Designing a minibinder against a DUF4833 domain-containing protein

A loop tryptophan, flanked by phenylalanine and leucine, is the landmark of this site on the target, a DUF4833 domain-containing protein. Every verdict on binding here comes from scoring a predicted interface, so structures and outcomes alike are computed, not measured.

Target: MPPTFSMPTKSLLFIVLTFALFATPVWAQTKDPSPINFPTPKNVDNMLFYLQRDPNTNTLIYALNLKENGNIDASSPIQVYWIRYGEQGQKKDLGYIQRKFAYGIDTKALGGDKYEFRFVSHKKLPFYLQRTHDNSYHASVTINNHTIKVNRLFVRIQGGSFWLPNVKYAEIEGIDEATGKPIVERVSVK

Starting binder: MKEIIKDVKQSLSIIKENDYDPALPLGFLFFLDYVFDNVDISEETYKEIEELADENLGPLYDQ

Co-folded model of the target and the binder:
Amino acid sequence: MPPTFSMPTKSLLFIVLTFALFATPVWAQTKDPSPINFPTPKNVDNMLFYLQRDPNTNTLIYALNLKENGNIDASSPIQVYWIRYGEQGQKKDLGYIQRKFAYGIDTKALGGDKYEFRFVSHKKLPFYLQRTHDNSYHASVTINNHTIKVNRLFVRIQGGSFWLPNVKYAEIEGIDEATGKPIVERVSVK
Amino acid sequence: MKEIIKDVKQSLSIIKENDYDPALPLGFLFFLDYVFDNVDISEETYKEIEELADENLGPLYDQ
């Protein structure tokens, strides 16, 4: 006579439901997140990544600057401009102060269509622009031993005084090049 | 005369006194974004803010 095996009927279903609830992406649990629902830019020509920050949805676009022949404009390989989602969604040039001190970049050619670039406001952290095997370009950065294909930068602003708002943290969001999986890394602004 | 220029000068003074903290210039620049978006300022005032930023932030940014 074969032995009778009794299995708890509801234990397997409970385990599956528990795992499904636990599978929420870690990046969705960012400590002290902004209350703003930021838009994701769509249909932006040659976009490499974008930057958003409190207290509004206005977004800075960092886009590859190509000549008519399809080659990078080596004198200015990355263009930077606003999409004013907090207004009517129009494209707008950066003002002098915004370009020189906040959102602009300094670029250094490395040869072979590779560039190092650095934000004027955070020159300690090098970023790289380079071509991938599919002839597309991406921006990358290495943070905490993770090399990230950059999609989004975010600056959380909360508190401080009216004329000196407090920058709480910055985040770099993208794809971990080693794993191919989404990653969010916080960067100290101090 | 409680103009924006007074606030700008005070903020830049604090930034210069605390030049080891790179987050302070960032906060100040975000305040200027707010001013440029929400306050009706004259062209003369806008140019004065540019000059103050060049004079006080320029050396910190190693231009």

The binder has 63 residues and three helices. Helix 1 meets the target's Trp163 and Leu164, helix 2 reaches its strands around Arg53 and Val167, and helix 3 lies along its helical stretch from Tyr96 to Phe101. Each round changes the template, the best design so far, and is judged against it.

Round 1. Q63E is predicted to be neutral. Neither glutamine nor glutamate at the binder's tail holds a lasting contact with the target, so the added charge has no obvious partner. The template keeps Gln63.

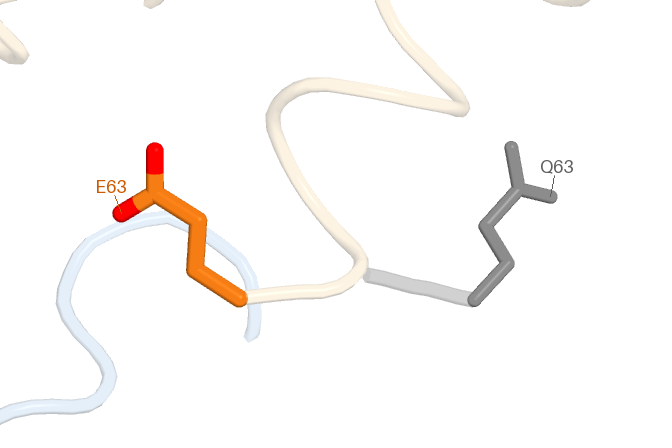
Q63E, with the old binder laid onto the new pose, the old side chain gray and the new orange; target residues, blue in close-ups, are too distant to appear. The close-ups each come from a single predicted structure, whose polar contacts are dashed; the description keeps to bonds found in a majority of the models.

Round 2. E50R is expected to reduce affinity sharply and is dropped. Glu50, in binder helix 3, rests against the target's Tyr96 and Ile97, whereas the arginine variant cannot be placed reliably. A longer, positive side chain may be unwelcome near the target's Lys100.

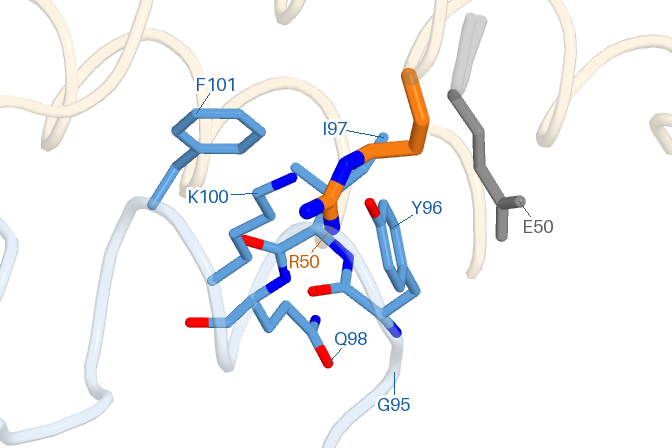
E50R laid onto the earlier pose, with target residues Tyr96, Ile97 and Lys100.

Round 3. L24A+Y61M underperforms in silico and is set aside. Position 24, in helix 2, only grazes the target's Leu164 either way. In helix 3, Met61 still meets the target's Phe101, Ser121 and Lys123, but lacks tyrosine's contact with Val120 and its hydrogen bond to the Phe101 backbone. Those losses may outweigh new helix 1 packing on the target's Trp163, though neither change is tested alone.

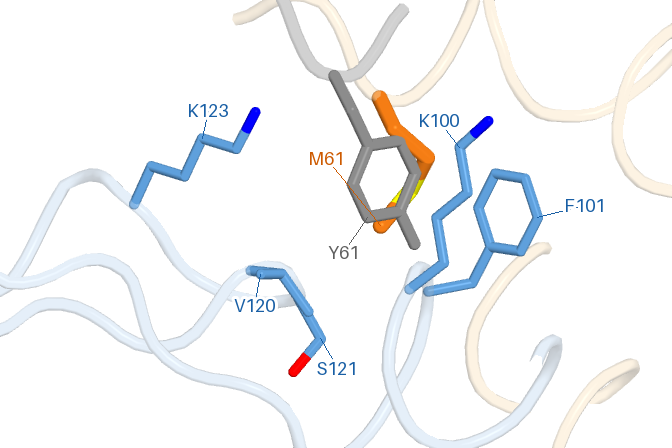
Y61M beside target residues Phe101, Val120, Ser121 and Lys123.

Round 4. S11R is far inferior by the score, so serine stays. In helix 1, Ser11 hydrogen-bonds to the backbone of the target's Trp163. With arginine, no dependable pose emerges, perhaps because such a close approach leaves little room for a long side chain.

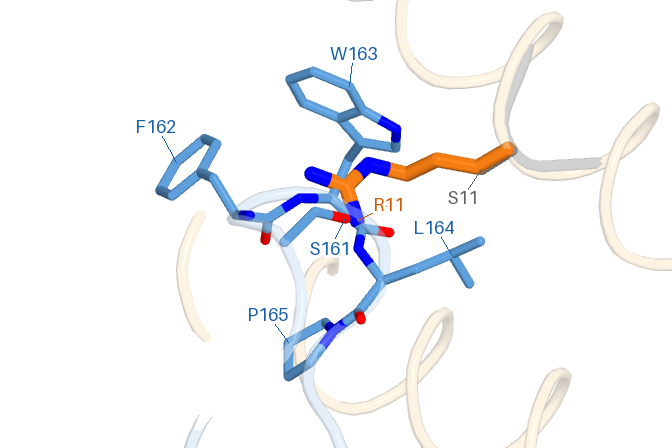
S11R laid onto the earlier pose, with target residues Phe162, Trp163 and Leu164.

Round 5. A23E+Y61F is predicted to be strongly deleterious and is discarded. Ala23, in helix 2, touches the target's Lys190, so glutamate might seem a natural partner, yet the variant's placement is uncertain. Phenylalanine also removes the Tyr61 hydroxyl that bonds to the backbone of the target's Phe101. Either change could be responsible.

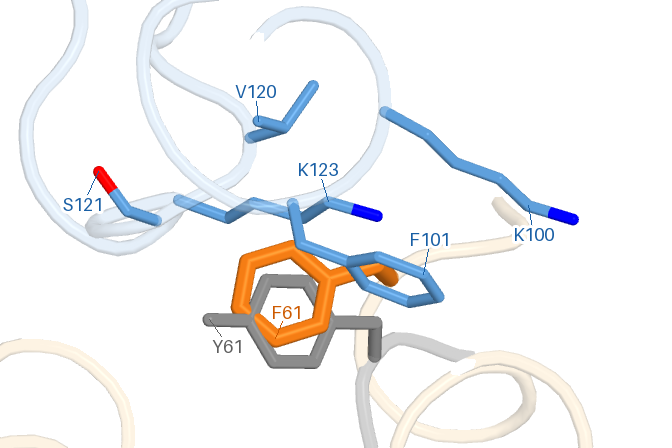
Y61F laid onto the earlier pose, with target residues Phe101, Val120 and Lys123.

Round 6. S11A+A53T is expected to enhance affinity, and both changes enter the template. Ala11 trades serine's hydrogen bond for packing against the target's Trp163 and Leu164, plausible company for a methyl group. In helix 3, Thr53 keeps alanine's target partners, Ile97 and Phe101, and may fill the space more fully, although binder Leu32 and Phe36 lose their packing on Ile97. The credit belongs to the pair.

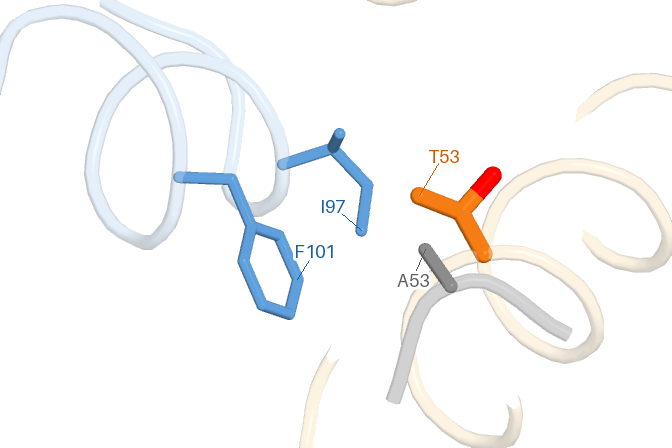
A53T beside target residues Ile97 and Phe101.

Round 7. F28W+Y61S underperforms badly in silico and is not kept. Phe28, in helix 2, only brushes the target's Trp163 loop, while Tyr61 engages the target's Phe101, Val120 and Lys123. The variant has no trustworthy pose. Losing the tyrosine ring is a plausible cause, as is crowding by the new tryptophan.

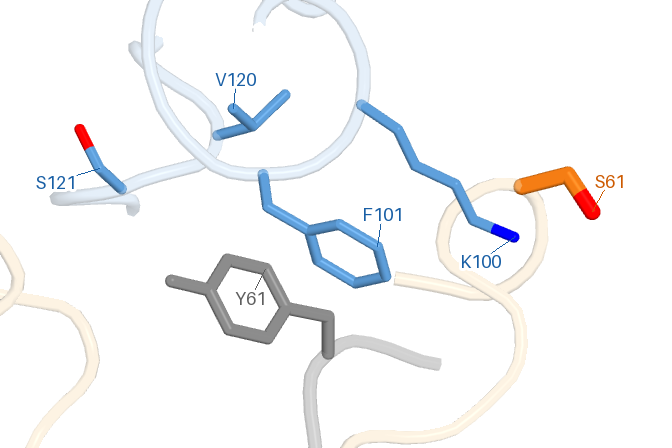
Y61S laid onto the earlier pose, with target residues Phe101, Val120 and Ser121.

Round 8. With A23L+L32W, expected affinity falls steeply, and the template stands. Both helix 2 positions make only glancing contact beforehand, Ala23 with the target's Val167, Val189 and Lys190, and Leu32 with its Ile97. The larger side chains may not fit, but the modelled complex is too uncertain to tell.

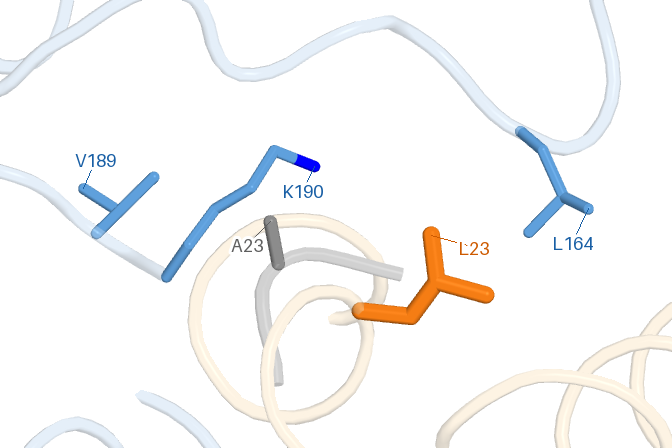
A23L laid onto the earlier pose, with target residues Leu164, Val189 and Lys190.

Round 9. S13E+P25R is superior by the score and becomes the template. Neither position has a persistent target contact before or after, but the pose shifts: the backbone of binder Phe30 now hydrogen-bonds to the target's Arg53, and binder Asp62 forms a salt bridge with the target's Lys100. Glutamate and arginine generally suit helices better than serine and proline, so the effect may be indirect, through helices 1 and 2.

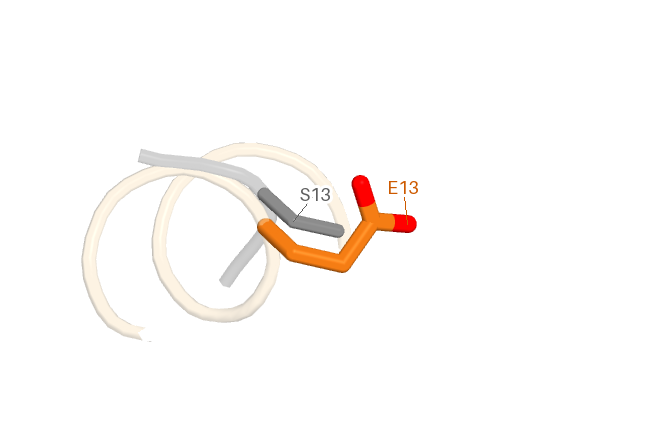
S13E, with no target residue near enough to draw.

Round 10. L29I is predicted to be beneficial and is carried forward. Leu29, in helix 2, sits against the target's Phe101 and Ala102; isoleucine keeps both and adds Ile97. The two side chains are the same size, which suggests that shape matters, with branching nearer the backbone fitting this hydrophobic patch well.

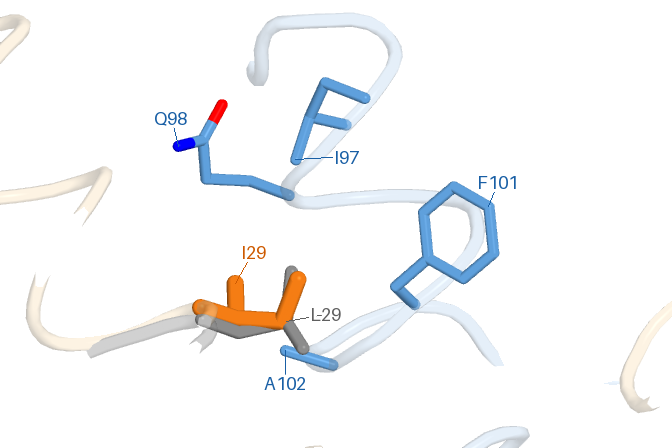
L29I beside target residues Ile97, Phe101 and Ala102.

Round 11. D7Y+L26A is expected to reduce affinity greatly and is rejected. Asp7, in helix 1, leans on and hydrogen-bonds to the target's Trp163, while Leu26, in helix 2, spans the target's Ala102 and Val167. The variant finds no convincing placement. Alanine may leave a hydrophobic gap, and tyrosine may crowd the loop.

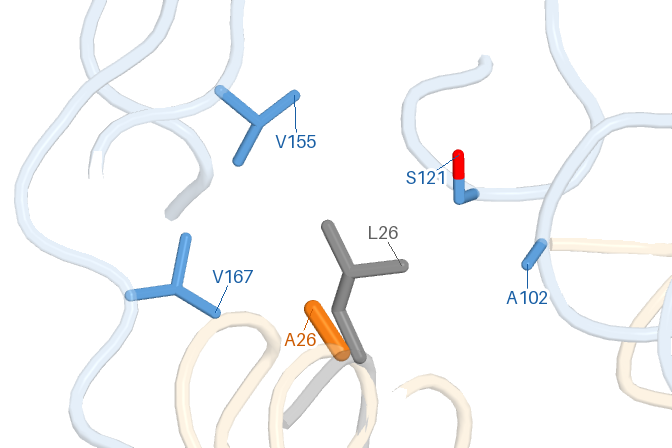
L26A laid onto the earlier pose, with target residues Ala102, Val155 and Val167.

Round 12. D7K+I29F comes out about level by the score, leaving the template unchanged. Lys7 stays against the target's Trp163 without the hydrogen bond, and Phe29 keeps the target's Phe101 and Ala102 but loses Ile97. Elsewhere, the binder gains contacts with the target's Tyr103 and Asp106 and gives up others with Gln98 and Phe101. Gains and losses may cancel, and neither Asp7 nor Ile29 appears indispensable.

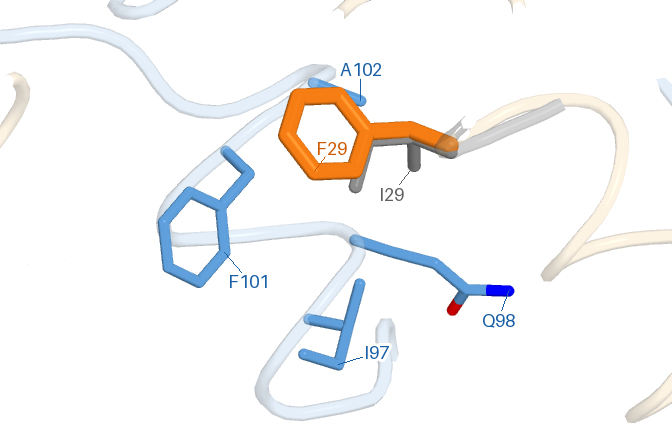
I29F beside target residues Ile97, Phe101 and Ala102.

Round 13. G27L+Y34T underperforms by a wide margin in silico and is dropped. In helix 2, Leu27 presses on the target's Val167, which glycine only skims, while Thr34 gives up tyrosine's packing with the target's Phe162. The pose shifts, and helix 1 loses packing on the target's Trp163 and Leu164. Added bulk, a missing aromatic ring or both may unseat the binder from this loop.

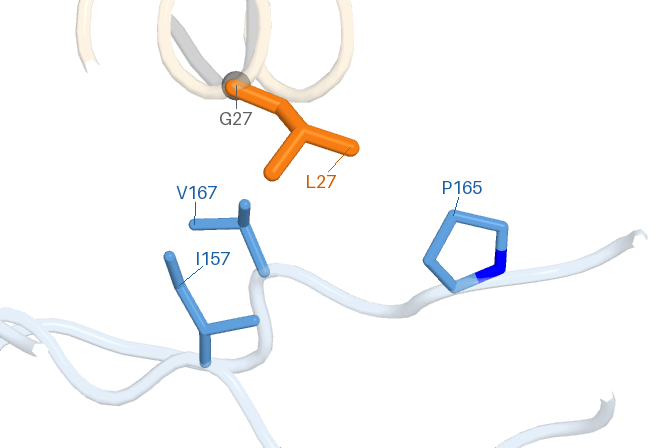
G27L beside target residues Ile157, Pro165 and Val167.

Round 14. G27Q+D62N is predicted to be highly deleterious, and neither change is kept. Unlike glycine, Gln27 lies along the target's Leu164 to Val167 and hydrogen-bonds to the backbone there. However, binder Ala11 parts from that leucine and binder Leu26 from that valine, while Asn62 turns the salt bridge with the target's Lys100 into a hydrogen bond. The new polar contacts may be poor compensation for lost packing and charge pairing.

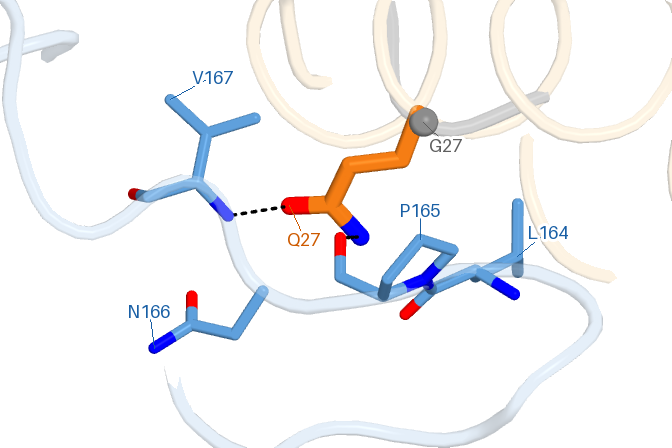
G27Q, with the old binder laid onto the new pose, beside target residues Leu164, Pro165, Asn166 and Val167.

Round 15. F36L is much inferior by the score, so phenylalanine remains. Phe36, in helix 2, covers the target's Ile97 and Gln98, whereas leucine holds no lasting contact. Binder Tyr34 also loses the target's Phe162, though new packing appears around Trp163. Leucine probably lacks the ring's reach and broad face.

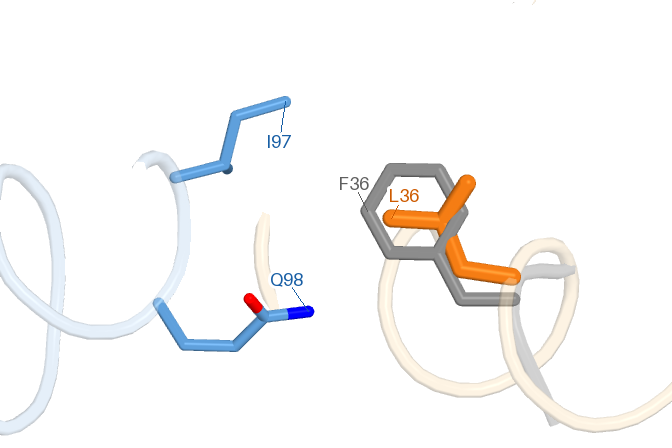
F36L beside target residues Ile97 and Gln98.

Round 16. Q63N is expected to leave affinity about the same and is not adopted. The binder's terminal glutamine just grazes the target's Lys123, and the shorter asparagine has no regular partner, so there seems little to lose.

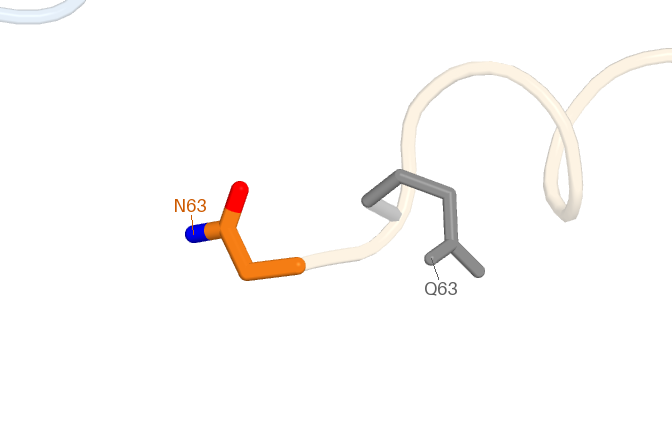
Q63N, with the old binder laid onto the new pose and no target residue near enough to draw.

The best design is the template from round 10, carrying S11A+S13E+P25R+L29I+A53T. It far outperforms the starting binder in silico, and its interface is predicted with confidence.

Final binder: MKEIIKDVKQALEIIKENDYDPALRLGFIFFLDYVFDNVDISEETYKEIEELTDENLGPLYDQ

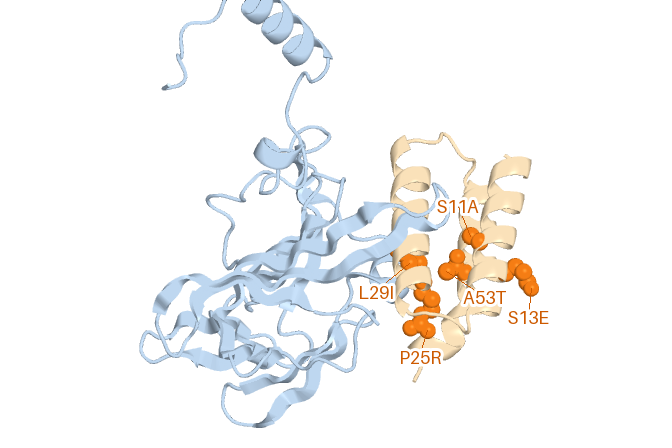
The final complex, with the target pale blue, the binder pale orange and side chains that differ from the start as orange spheres.

The predictions favor a hydrophobic face centered on binder helix 2. Phe30, never varied, sits among the target's Arg53, Tyr103, Val155, Ile157 and Val167. Aliphatic Leu26 and Ile29 flank it, the rings of Phe31 and Tyr34 meet the target's Phe162, and position 36 prefers phenylalanine to leucine. In helix 1, a small Ala11 joins Ile14 and Ile15 against the target's Leu164. In helix 3, Thr53, Leu57 and Tyr61 gather around the target's Phe101.

Around this face, the favored design pairs acids with the target's bases: binder Asp21 with Lys190, Asp33 with Arg53, Asp37 with Arg84, and Asp54 and Asp62 with Lys100. Glu13 and Arg25 are predicted to help as a pair without direct contact, while position 63 tolerates both replacements tried.

The predictions argue against arginine at binder positions 11 and 50. They also caution against enlarging Ala23 or Gly27, shrinking Leu26 or Tyr34, and replacing Tyr61, though that evidence comes only from paired changes.